# Nanobody contacts on a DUF424 family protein

A partly exposed β-sheet poses a chemical problem: a binder must cover its nonpolar side chains while accommodating the polar and charged groups among them. Here the sheet belongs to a DUF424 family protein from Infirmifilum, and the binder is a nanobody. All structures and changes in binding are computed, not measured.

Target sequence: MRRIAVKVHTSGQYTLLAMCDEDLLGKEVNHGRVRVKFTEGFFGDNLLDPDSPELDAMLARADSITAFGRTCVERLARTFPSVSEAMIEVGGIPHVQIFKVPFE

Starting nanobody: QVQLQESGGGLVQPGGSLRLSCAASGSISGTLFIGWYRQAPGKQREQVATIALLGRLVYADSVKGRFTISRDNAKNTVYLQMNSLKPEDTAVYYCNAYIIDVDDDFYISWGQGTQVTVSS

The predicted pose of the binder on its target:
């Protein structure tokens, strides 16, 4: 079972959850002039099972989510119905960016 | 580090238009995403319009069809064209960028905000 790397980034009141498939760590991809490096600094070295309760809690608390890889995108599609419409490919890697809408 | 400066806010009547600018002190071509958030008194800060990877545009449902985000990389500036403004759009608007540099460092940058007031 593939694991995923996760890291929570906080700036003021806002949180971003960065996620990528484990096998992407240390790699980079190019899509035209866009270059994405899958570094531990941004995606972390915390490796989770996609079904773990810890990931469930992180997804619930994040204001936005940046995700790369098939395992990450498939996991997010189970929680966020819009993923199938929002998914793109960057250098052949599935990617989704989710911005949660706050409720009053 | 890249610093962000918003401008273009003000007082406008319902149905009016404003154009916000976010000037960056350096290149924004390497951003993971850059865009606009807003915060009304007593409410949580919310995403309004964002330019994400590969130029993908993401709008909050409440502003779709009324607001347009664009950027000019040569001027290191991001714009938010706001049309058909409603009292509900009244808020402080913040520019925000998530930047990953070539040395694998990242940082989050926020502007100080510009007030938009939509009132008769």
């Amino acid at each position: 079972m593939r694991r995923i790397a996760v890291k929570v980034h906080t700036s003021g009141q806002y949180t971003l959850l960065a996620m990528c498939d484990e096998d992407l760590l240390g790699k980079e991809v190019n899509h035209g002039r866009v270059r994405v490096k899958f570094t531990e600094g941004f995606f972390g070295d915390n490796l989770l099972d996609p079904d773990s309760p810890e990931l469930d809690a992180m997804l619930a608390r994040a204001d936005s989510i940046t995700a790369f890889g098939r395992t990450c995108v498939e996991r997010l599609a189970r929680t966020f119905p819009s993923v199938s419409e929002a998914m793109i490919e960057v250098g052949g890697i599935p990617h989704v960016q989710i911005f949660k809408v706050p409720f009053e | 580090q890249v610093q962000l400066q918003e401008s273009g806010g003000g007082l406008v009547q319902p149905g009016g238009s404003l154009r916000l600018s976010c000037a960056a002190s350096g290149s924004i071509s390497g951003t993971l995403f850059i865009g606009w958030y807003r915060q009304a008194p007593g409410k949580q800060r919310e995403q309004v319009a964002t330019i994400a990877l590969l130029g993908r545009l993401v709008y909050a449902d409440s502003v779709k069809g009324r607001f347009t985000i664009s950027r000019d990389n040569a001027k290191n500036t991001v714009y938010l064209q706001m049309n058909s403004l409603k009292p509900e759009d009244t808020a402080v608007y913040y520019c925000n960028a998530y930047i990953i540099d070539v040395d694998d460092d990242f940082y989050i940058s926020w502007g100080q905000g510009t007030q938009v007031t939509v009132s008769s």

Numbering runs sequentially along each chain, without an antibody scheme. Substitutions always refer to the binder, and each variant is built on the best design so far.

## CDR2 and CDR3 on the target's strands

The combination p.Val58Arg + p.Tyr98Asn + p.Val102Ile + p.Ile108Val yields a binder predicted to grip the target less firmly than the starting design. The pose shifts. Binder position 58 leaves target Phe99, position 102 loses its backbone hydrogen bond to target Lys37, and Asn98 only grazes target Tyr14, whereas the tyrosine packed on target Leu16. Binder Val108 gains a backbone hydrogen bond to target Ser11, apparently too little to compensate.

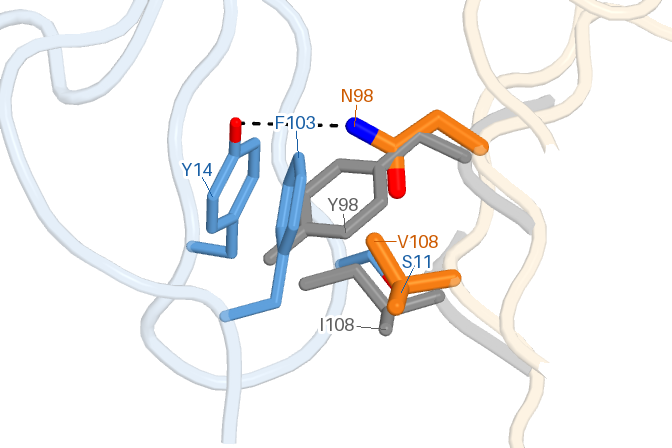
Substitutions p.Ile108Val and p.Tyr98Asn near target Ser11 and Tyr14, with the old binder laid onto the new pose (old side chains gray, new ones orange, target residues blue). The close-ups each come from a single predicted structure, whose polar contacts are dashed; a bond that most other predictions lack is treated as absent in the text.

For p.Leu54Arg + p.Tyr98Ser + p.Phe106Ile, the predicted change in binding is a large decrease. No reliable pose emerges. Binder Leu54 previously lay against target His31, Val34, Ile88 and Val90, a mostly nonpolar patch likely to suit arginine poorly. The other substitutions remove rings that covered target Leu16 and Phe42.

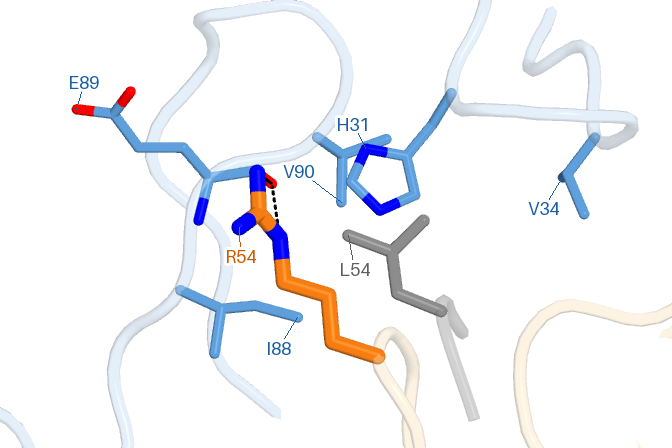
Substitution p.Leu54Arg beside target His31, Val34, Ile88 and Val90.

Variant p.Leu53Pro + p.Ile99Glu + p.Val102Ser has much lower predicted affinity, and its placement is uncertain. Binder Leu53 had packed on target Phe68 and His95, and proline may both shorten that reach and distort CDR2. Binder Ile99 had no stable contact, while Val102 bonded to target Lys37 through its backbone.

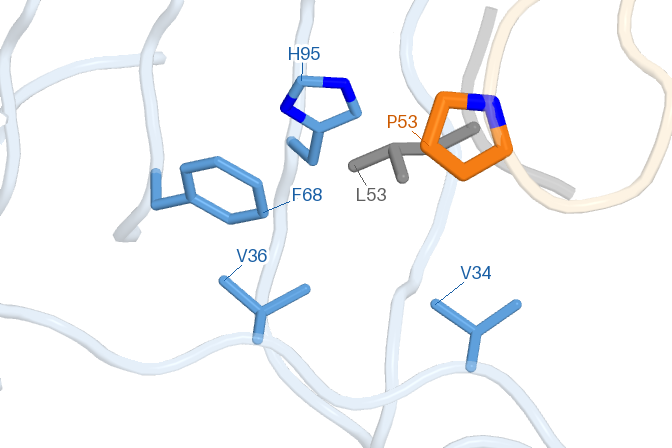
Substitution p.Leu53Pro near target Phe68 and His95, with the variant laid onto the earlier pose.

Introducing p.Arg56Asn + p.Ile108Lys is expected to loosen the grip greatly. The model cannot settle on a pose. Binder Arg56 had rested on target Ile88, which its long side chain can plausibly cover better than asparagine. Lysine also brings a charge to where binder Ile108 packed on target Ser11. The starting design remains the best so far.

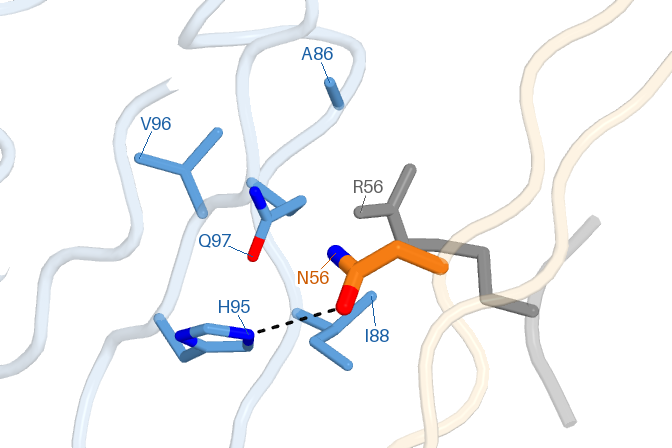
Substitution p.Arg56Asn near target Ala86 and Ile88.

## The surface around target Val34 and Phe68

For p.Thr31Ser + p.Leu53Ile + p.Ile100Met, computed binding increases. Binder position 53 moves from target Phe68 and His95 to Val34 and Val90, a reasonable aliphatic match. Position 100 moves from target Phe42 to Lys37, and position 31 remains without a stable contact. Elsewhere, binder Asp104 gains a salt bridge to target Arg35, while binder Tyr37 loses its hydrogen bond to target Tyr14. The gain cannot be assigned to one substitution, and all three are carried forward.

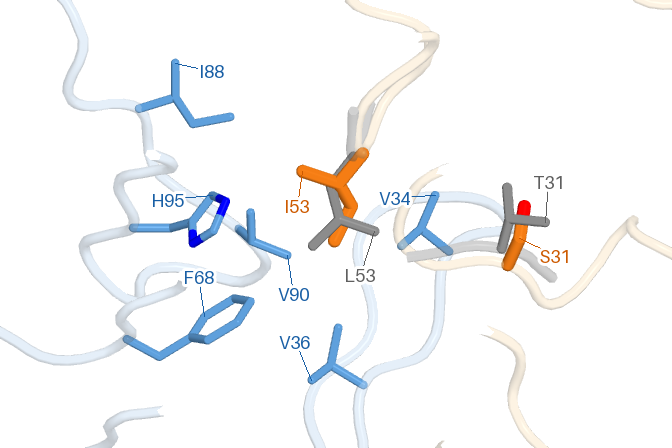
Substitutions p.Leu53Ile and p.Thr31Ser near target Val34, Phe68 and Val90.

Variant p.Phe33Leu + p.Ile53Leu has lower predicted affinity than the best design so far. In an altered pose, binder position 33 trades target Thr66 and Gln97 for Phe99, and position 53 keeps target Val34 but loses Val90. A flat ring may cover these polar sheet residues better than leucine does.

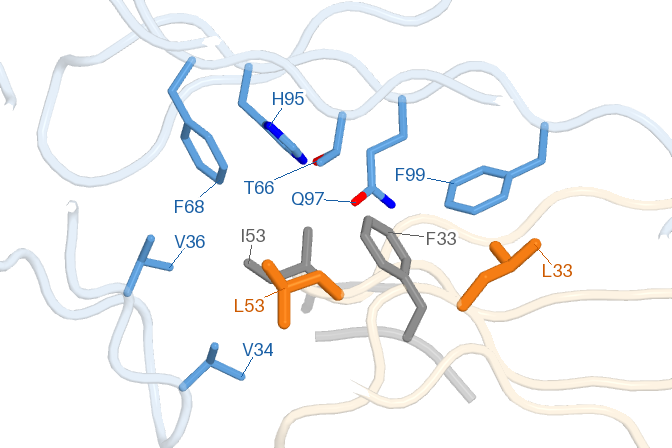
Substitutions p.Ile53Leu and p.Phe33Leu among target Val34, Thr66, Gln97 and Phe99.

The set p.Ile53Leu + p.Ile99Trp + p.Asp104Glu + p.Tyr107Phe gives a binder predicted to hold the target more firmly. Binder Leu53 returns to target Phe68 and His95. Binder Phe107 packs on target His9, Gly41 and Phe42, where the tyrosine had no lasting contact. Binder Met100 also reaches target Phe42, Trp99 brushes it, and Tyr37 regains its hydrogen bond to target Tyr14.

Binder Glu104 loses the aspartate's salt bridges to target Arg35 and Lys37, so added nonpolar burial may outweigh exposed ion pairs. All four substitutions are kept. Leucine's return also suggests that the preceding loss owed more to p.Phe33Leu.

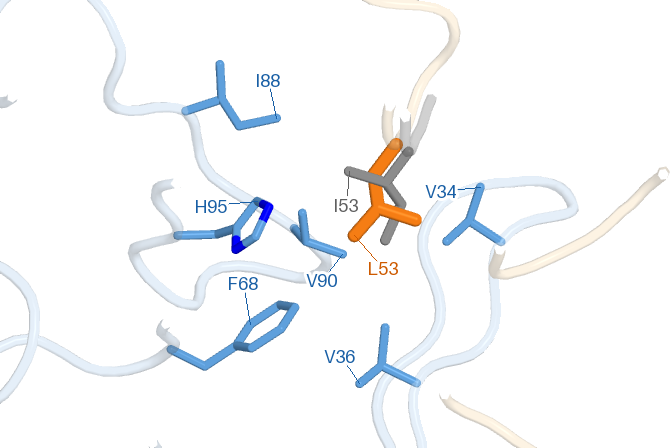
Substitution p.Ile53Leu near target Val34, Phe68, Val90 and His95.

## The target Ile88 patch and the neighboring sheet

With p.Leu54Val + p.Arg56Gly + p.Asp103Ser, predicted binding falls sharply. No dependable pose is found. Valine probably has too little reach to replace binder Leu54 against target His31, Val34 and Val90, and glycine removes the side chain that covered target Ala86 and Ile88. Binder Asp103 had no stable contact to lose.

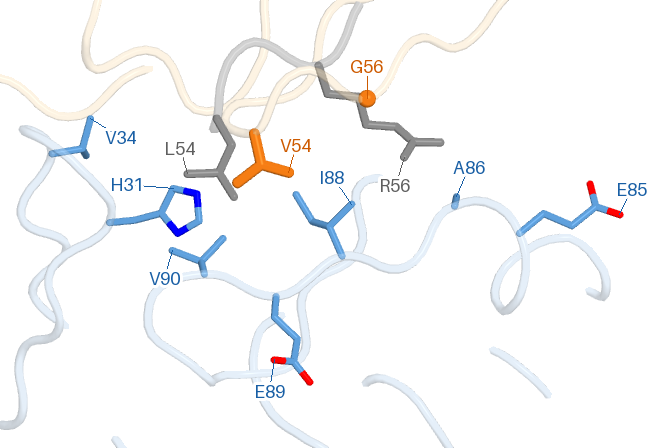
Substitutions p.Leu54Val and p.Arg56Gly near target His31, Val34, Ile88 and Val90.

Variant p.Ser31Gln + p.Phe33Val + p.Phe107Trp shows lower computed affinity. Binder Gln31 lacks the hydrogen bond that serine makes to the target Arg35 backbone in the best design so far. Binder Val33 loses target Thr66 and only skims Gln97, while Trp107 loses the packing around target Phe42. Valine may be too small for its site and tryptophan too large.

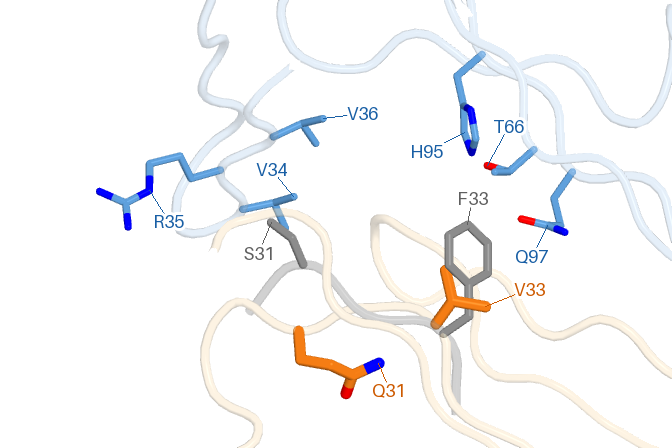
Substitutions p.Phe33Val and p.Ser31Gln near target Arg35, Thr66 and Gln97.

Combining p.Ser31Gly + p.Thr50Tyr + p.Leu54Tyr + p.Asp103Tyr yields a much weaker predicted grip, with no trustworthy pose. Glycine removes the binder hydroxyl near target Arg35. Tyrosines may crowd the places where binder Thr50 met target Phe99 and Leu54 met target Val34 and Val90. Charged, smaller and larger replacements for Leu54 have now all accompanied large losses, though never alone.

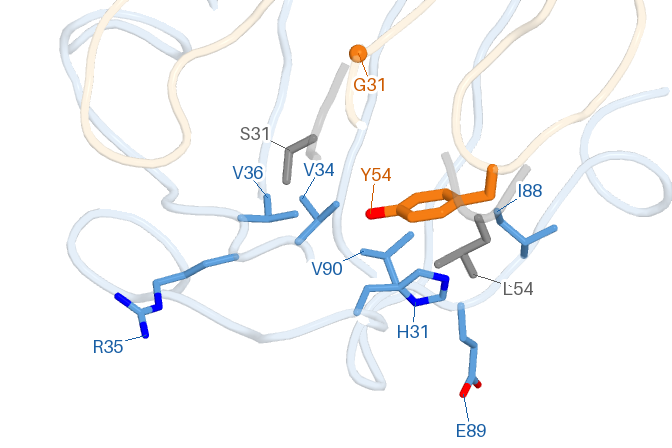
Substitutions p.Leu54Tyr and p.Ser31Gly near target His31, Val34, Arg35 and Val90.

For p.Phe33Gln + p.Leu53Trp + p.Met100Asp + p.Ile108Tyr, the modelled change is a steep decrease. The pose is unresolved. Binder Met100 had packed on target Val36, Phe42 and Phe68, where burying a carboxylate should be costly. The variant also removes the ring over target Thr66 and Gln97 and adds bulk near target Phe68 and Leu16.

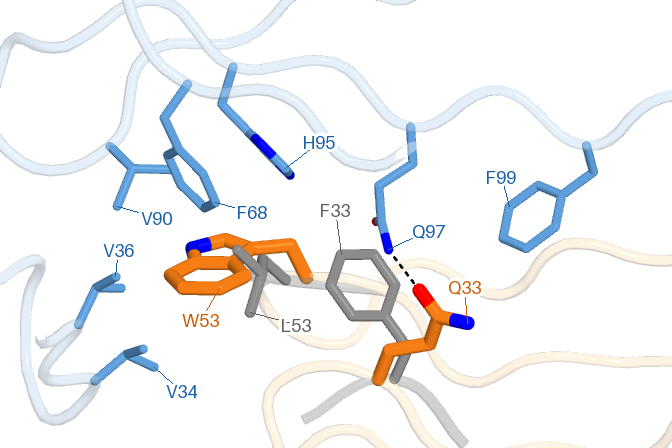
Substitutions p.Leu53Trp and p.Phe33Gln near target Val36, Phe68, His95 and Gln97.

Variant p.Leu53Lys + p.Tyr98Lys + p.Asp103Asn + p.Phe107Lys has lower predicted affinity and docks differently. Binder Tyr98 had packed on target Leu16 and hydrogen-bonded to Thr66 and Gln97, whereas lysine lies against target Tyr14. Binder Lys53 and Lys107 leave target Phe68 and Phe42 and make only glancing contacts, consistent with charges avoiding aromatic, nonpolar sites. Position 103 still has no stable partner.

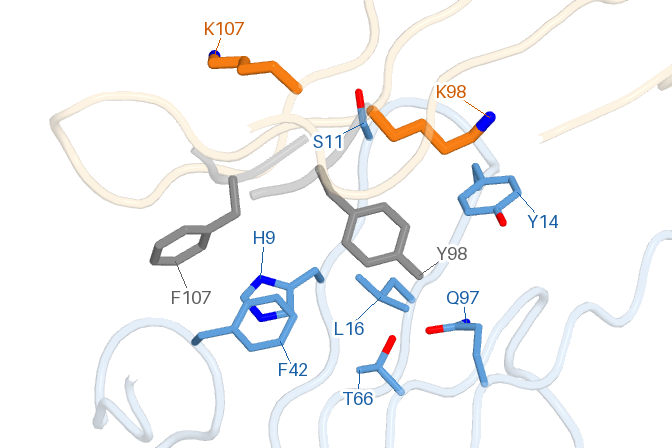
Substitutions p.Tyr98Lys and p.Phe107Lys near target Tyr14, Leu16, Phe42 and Gln97.

The set p.Gly30Glu + p.Phe33Arg + p.Arg56Asp + p.Phe107Leu produces a binder expected to grip far less firmly. In a changed pose, binder Glu30 forms a salt bridge with target Arg33. Binder Arg33 abandons target Thr66 and Gln97 for Ile88 and the Ala86 backbone, while Asp56 and Leu107 lose their predecessors' contacts. The new polar bonds apparently cannot replace the lost packing.

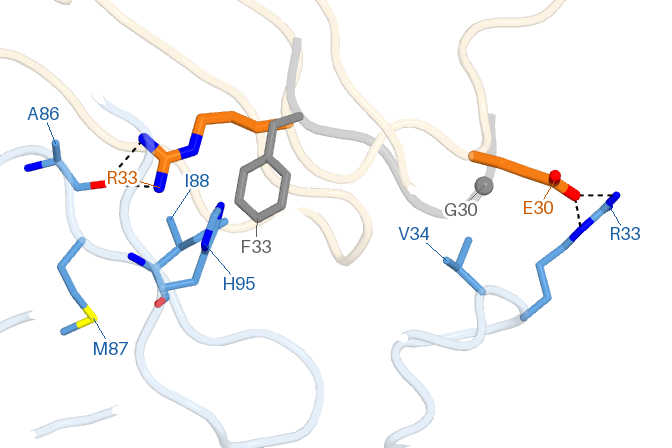
Substitutions p.Phe33Arg and p.Gly30Glu near target Arg33, Ala86 and Ile88, with the old binder laid onto the new pose.

## The loop margins and the target Lys37 strand

For p.Leu32Glu + p.Gly55Asp, predicted binding increases greatly. Neither position has a stable target contact before or after. Binder Met100 gains a backbone-to-backbone hydrogen bond with target Lys37, while binder Tyr37 leaves target Phe99 and Leu53 leaves target His95. These contacts do not explain so large a gain. Altered loop conformation or longer-range attraction to basic target residues is possible. Both substitutions are carried forward.

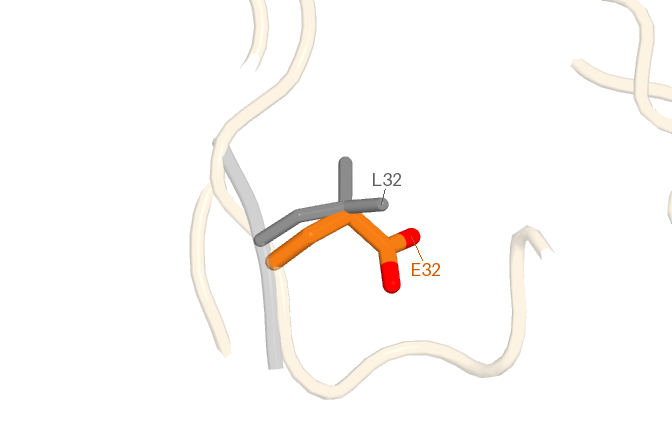
Substitution p.Leu32Glu, with no target residue close enough to be drawn.

Variant p.Phe33Ser + p.Phe107Ile + p.Ile108Tyr has much lower computed affinity. Binder Tyr108 extends its packing from target His9 to Thr10, Ser11 and Leu16, but Ser33 loses target Thr66 and hardly reaches Gln97. Binder Phe107, by now only brushing target Thr39, gives way to an isoleucine with no stable contact. Hydrogen bonds from binder Ser31, Tyr98 and Met100 to target Arg35, Thr66 and Lys37 also disappear, suggesting that the center of the interface loosens.

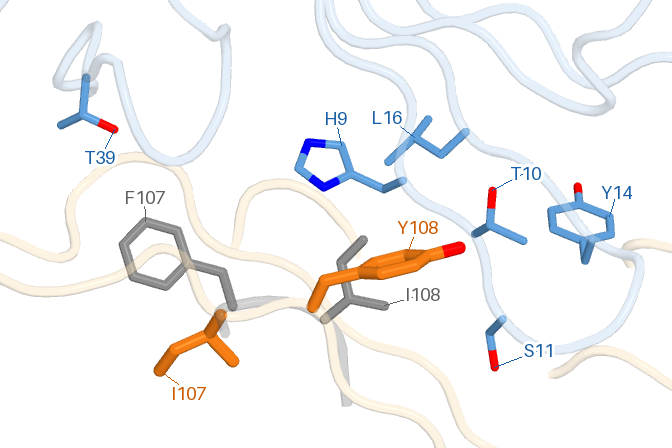
Substitutions p.Ile108Tyr and p.Phe107Ile near target His9, Ser11, Leu16 and Thr39.

The combination p.Ser31Glu + p.Phe33Leu + p.Met100Tyr + p.Asp101Tyr gives a far weaker predicted grip. Binder Glu31 retains the bond to the target Arg35 backbone, and Tyr101 adds a hydrogen bond to that residue. Binder Tyr100 reaches target Thr66 and Gln97 but loses Val36, Phe43 and the Lys37 backbone bond, while Leu33 loses target Thr66. Flexible methionine may fit this pocket better than a rigid ring.

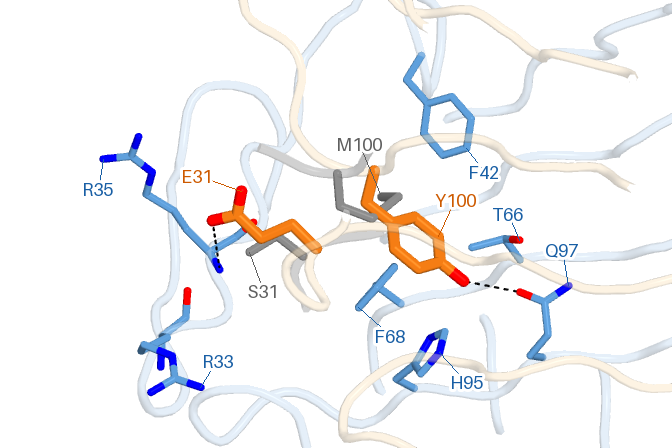
Substitutions p.Met100Tyr and p.Ser31Glu near target Arg35, Phe42, Phe68 and Gln97.

## The assembled interface

The best design overall carries p.Thr31Ser + p.Leu32Glu + p.Gly55Asp + p.Ile99Trp + p.Ile100Met + p.Asp104Glu + p.Tyr107Phe. It is predicted to bind far better than the starting nanobody, with a confidently modelled interface.

Final nanobody: QVQLQESGGGLVQPGGSLRLSCAASGSISGSEFIGWYRQAPGKQREQVATIALLDRLVYADSVKGRFTISRDNAKNTVYLQMNSLKPEDTAVYYCNAYWMDVDEDFFISWGQGTQVTVSS

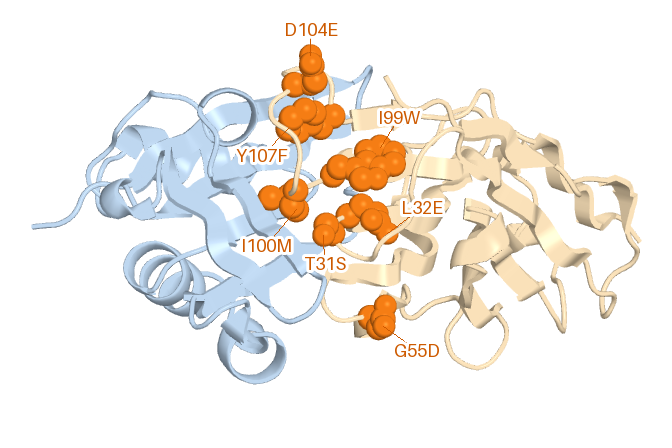
The whole final complex, with the target pale blue, the binder pale orange and side chains that differ from the start as orange spheres.

The predictions favor well-fitted nonpolar side chains at the center: binder Met100 against target Val36, Phe42, Phe43 and Phe68, Leu54 against target His31, Val34, Ile88 and Val90, and leucine or isoleucine at position 53. They favor aromatic rings over target Thr66 and Gln97, supplied by binder Phe33 and by Tyr98, whose hydroxyl can also hydrogen-bond there.

Around this center, they support a long side chain at binder position 56 over target Ile88 and a hydrogen bond from position 31 to the target Arg35 backbone. Binder Tyr37 and Trp110 hold the target Ser11 and Tyr14 edge, while Gln47, Thr50 and Val58 cover target Phe99. The acidic pair at binder positions 32 and 55 is favored without direct contact.

Since every variant combines substitutions, these preferences are inferences. The predictions argue against charges in the nonpolar pockets, against resizing binder Leu54, and against giving up the rings of Phe33 or Tyr98, even when new contacts appear elsewhere.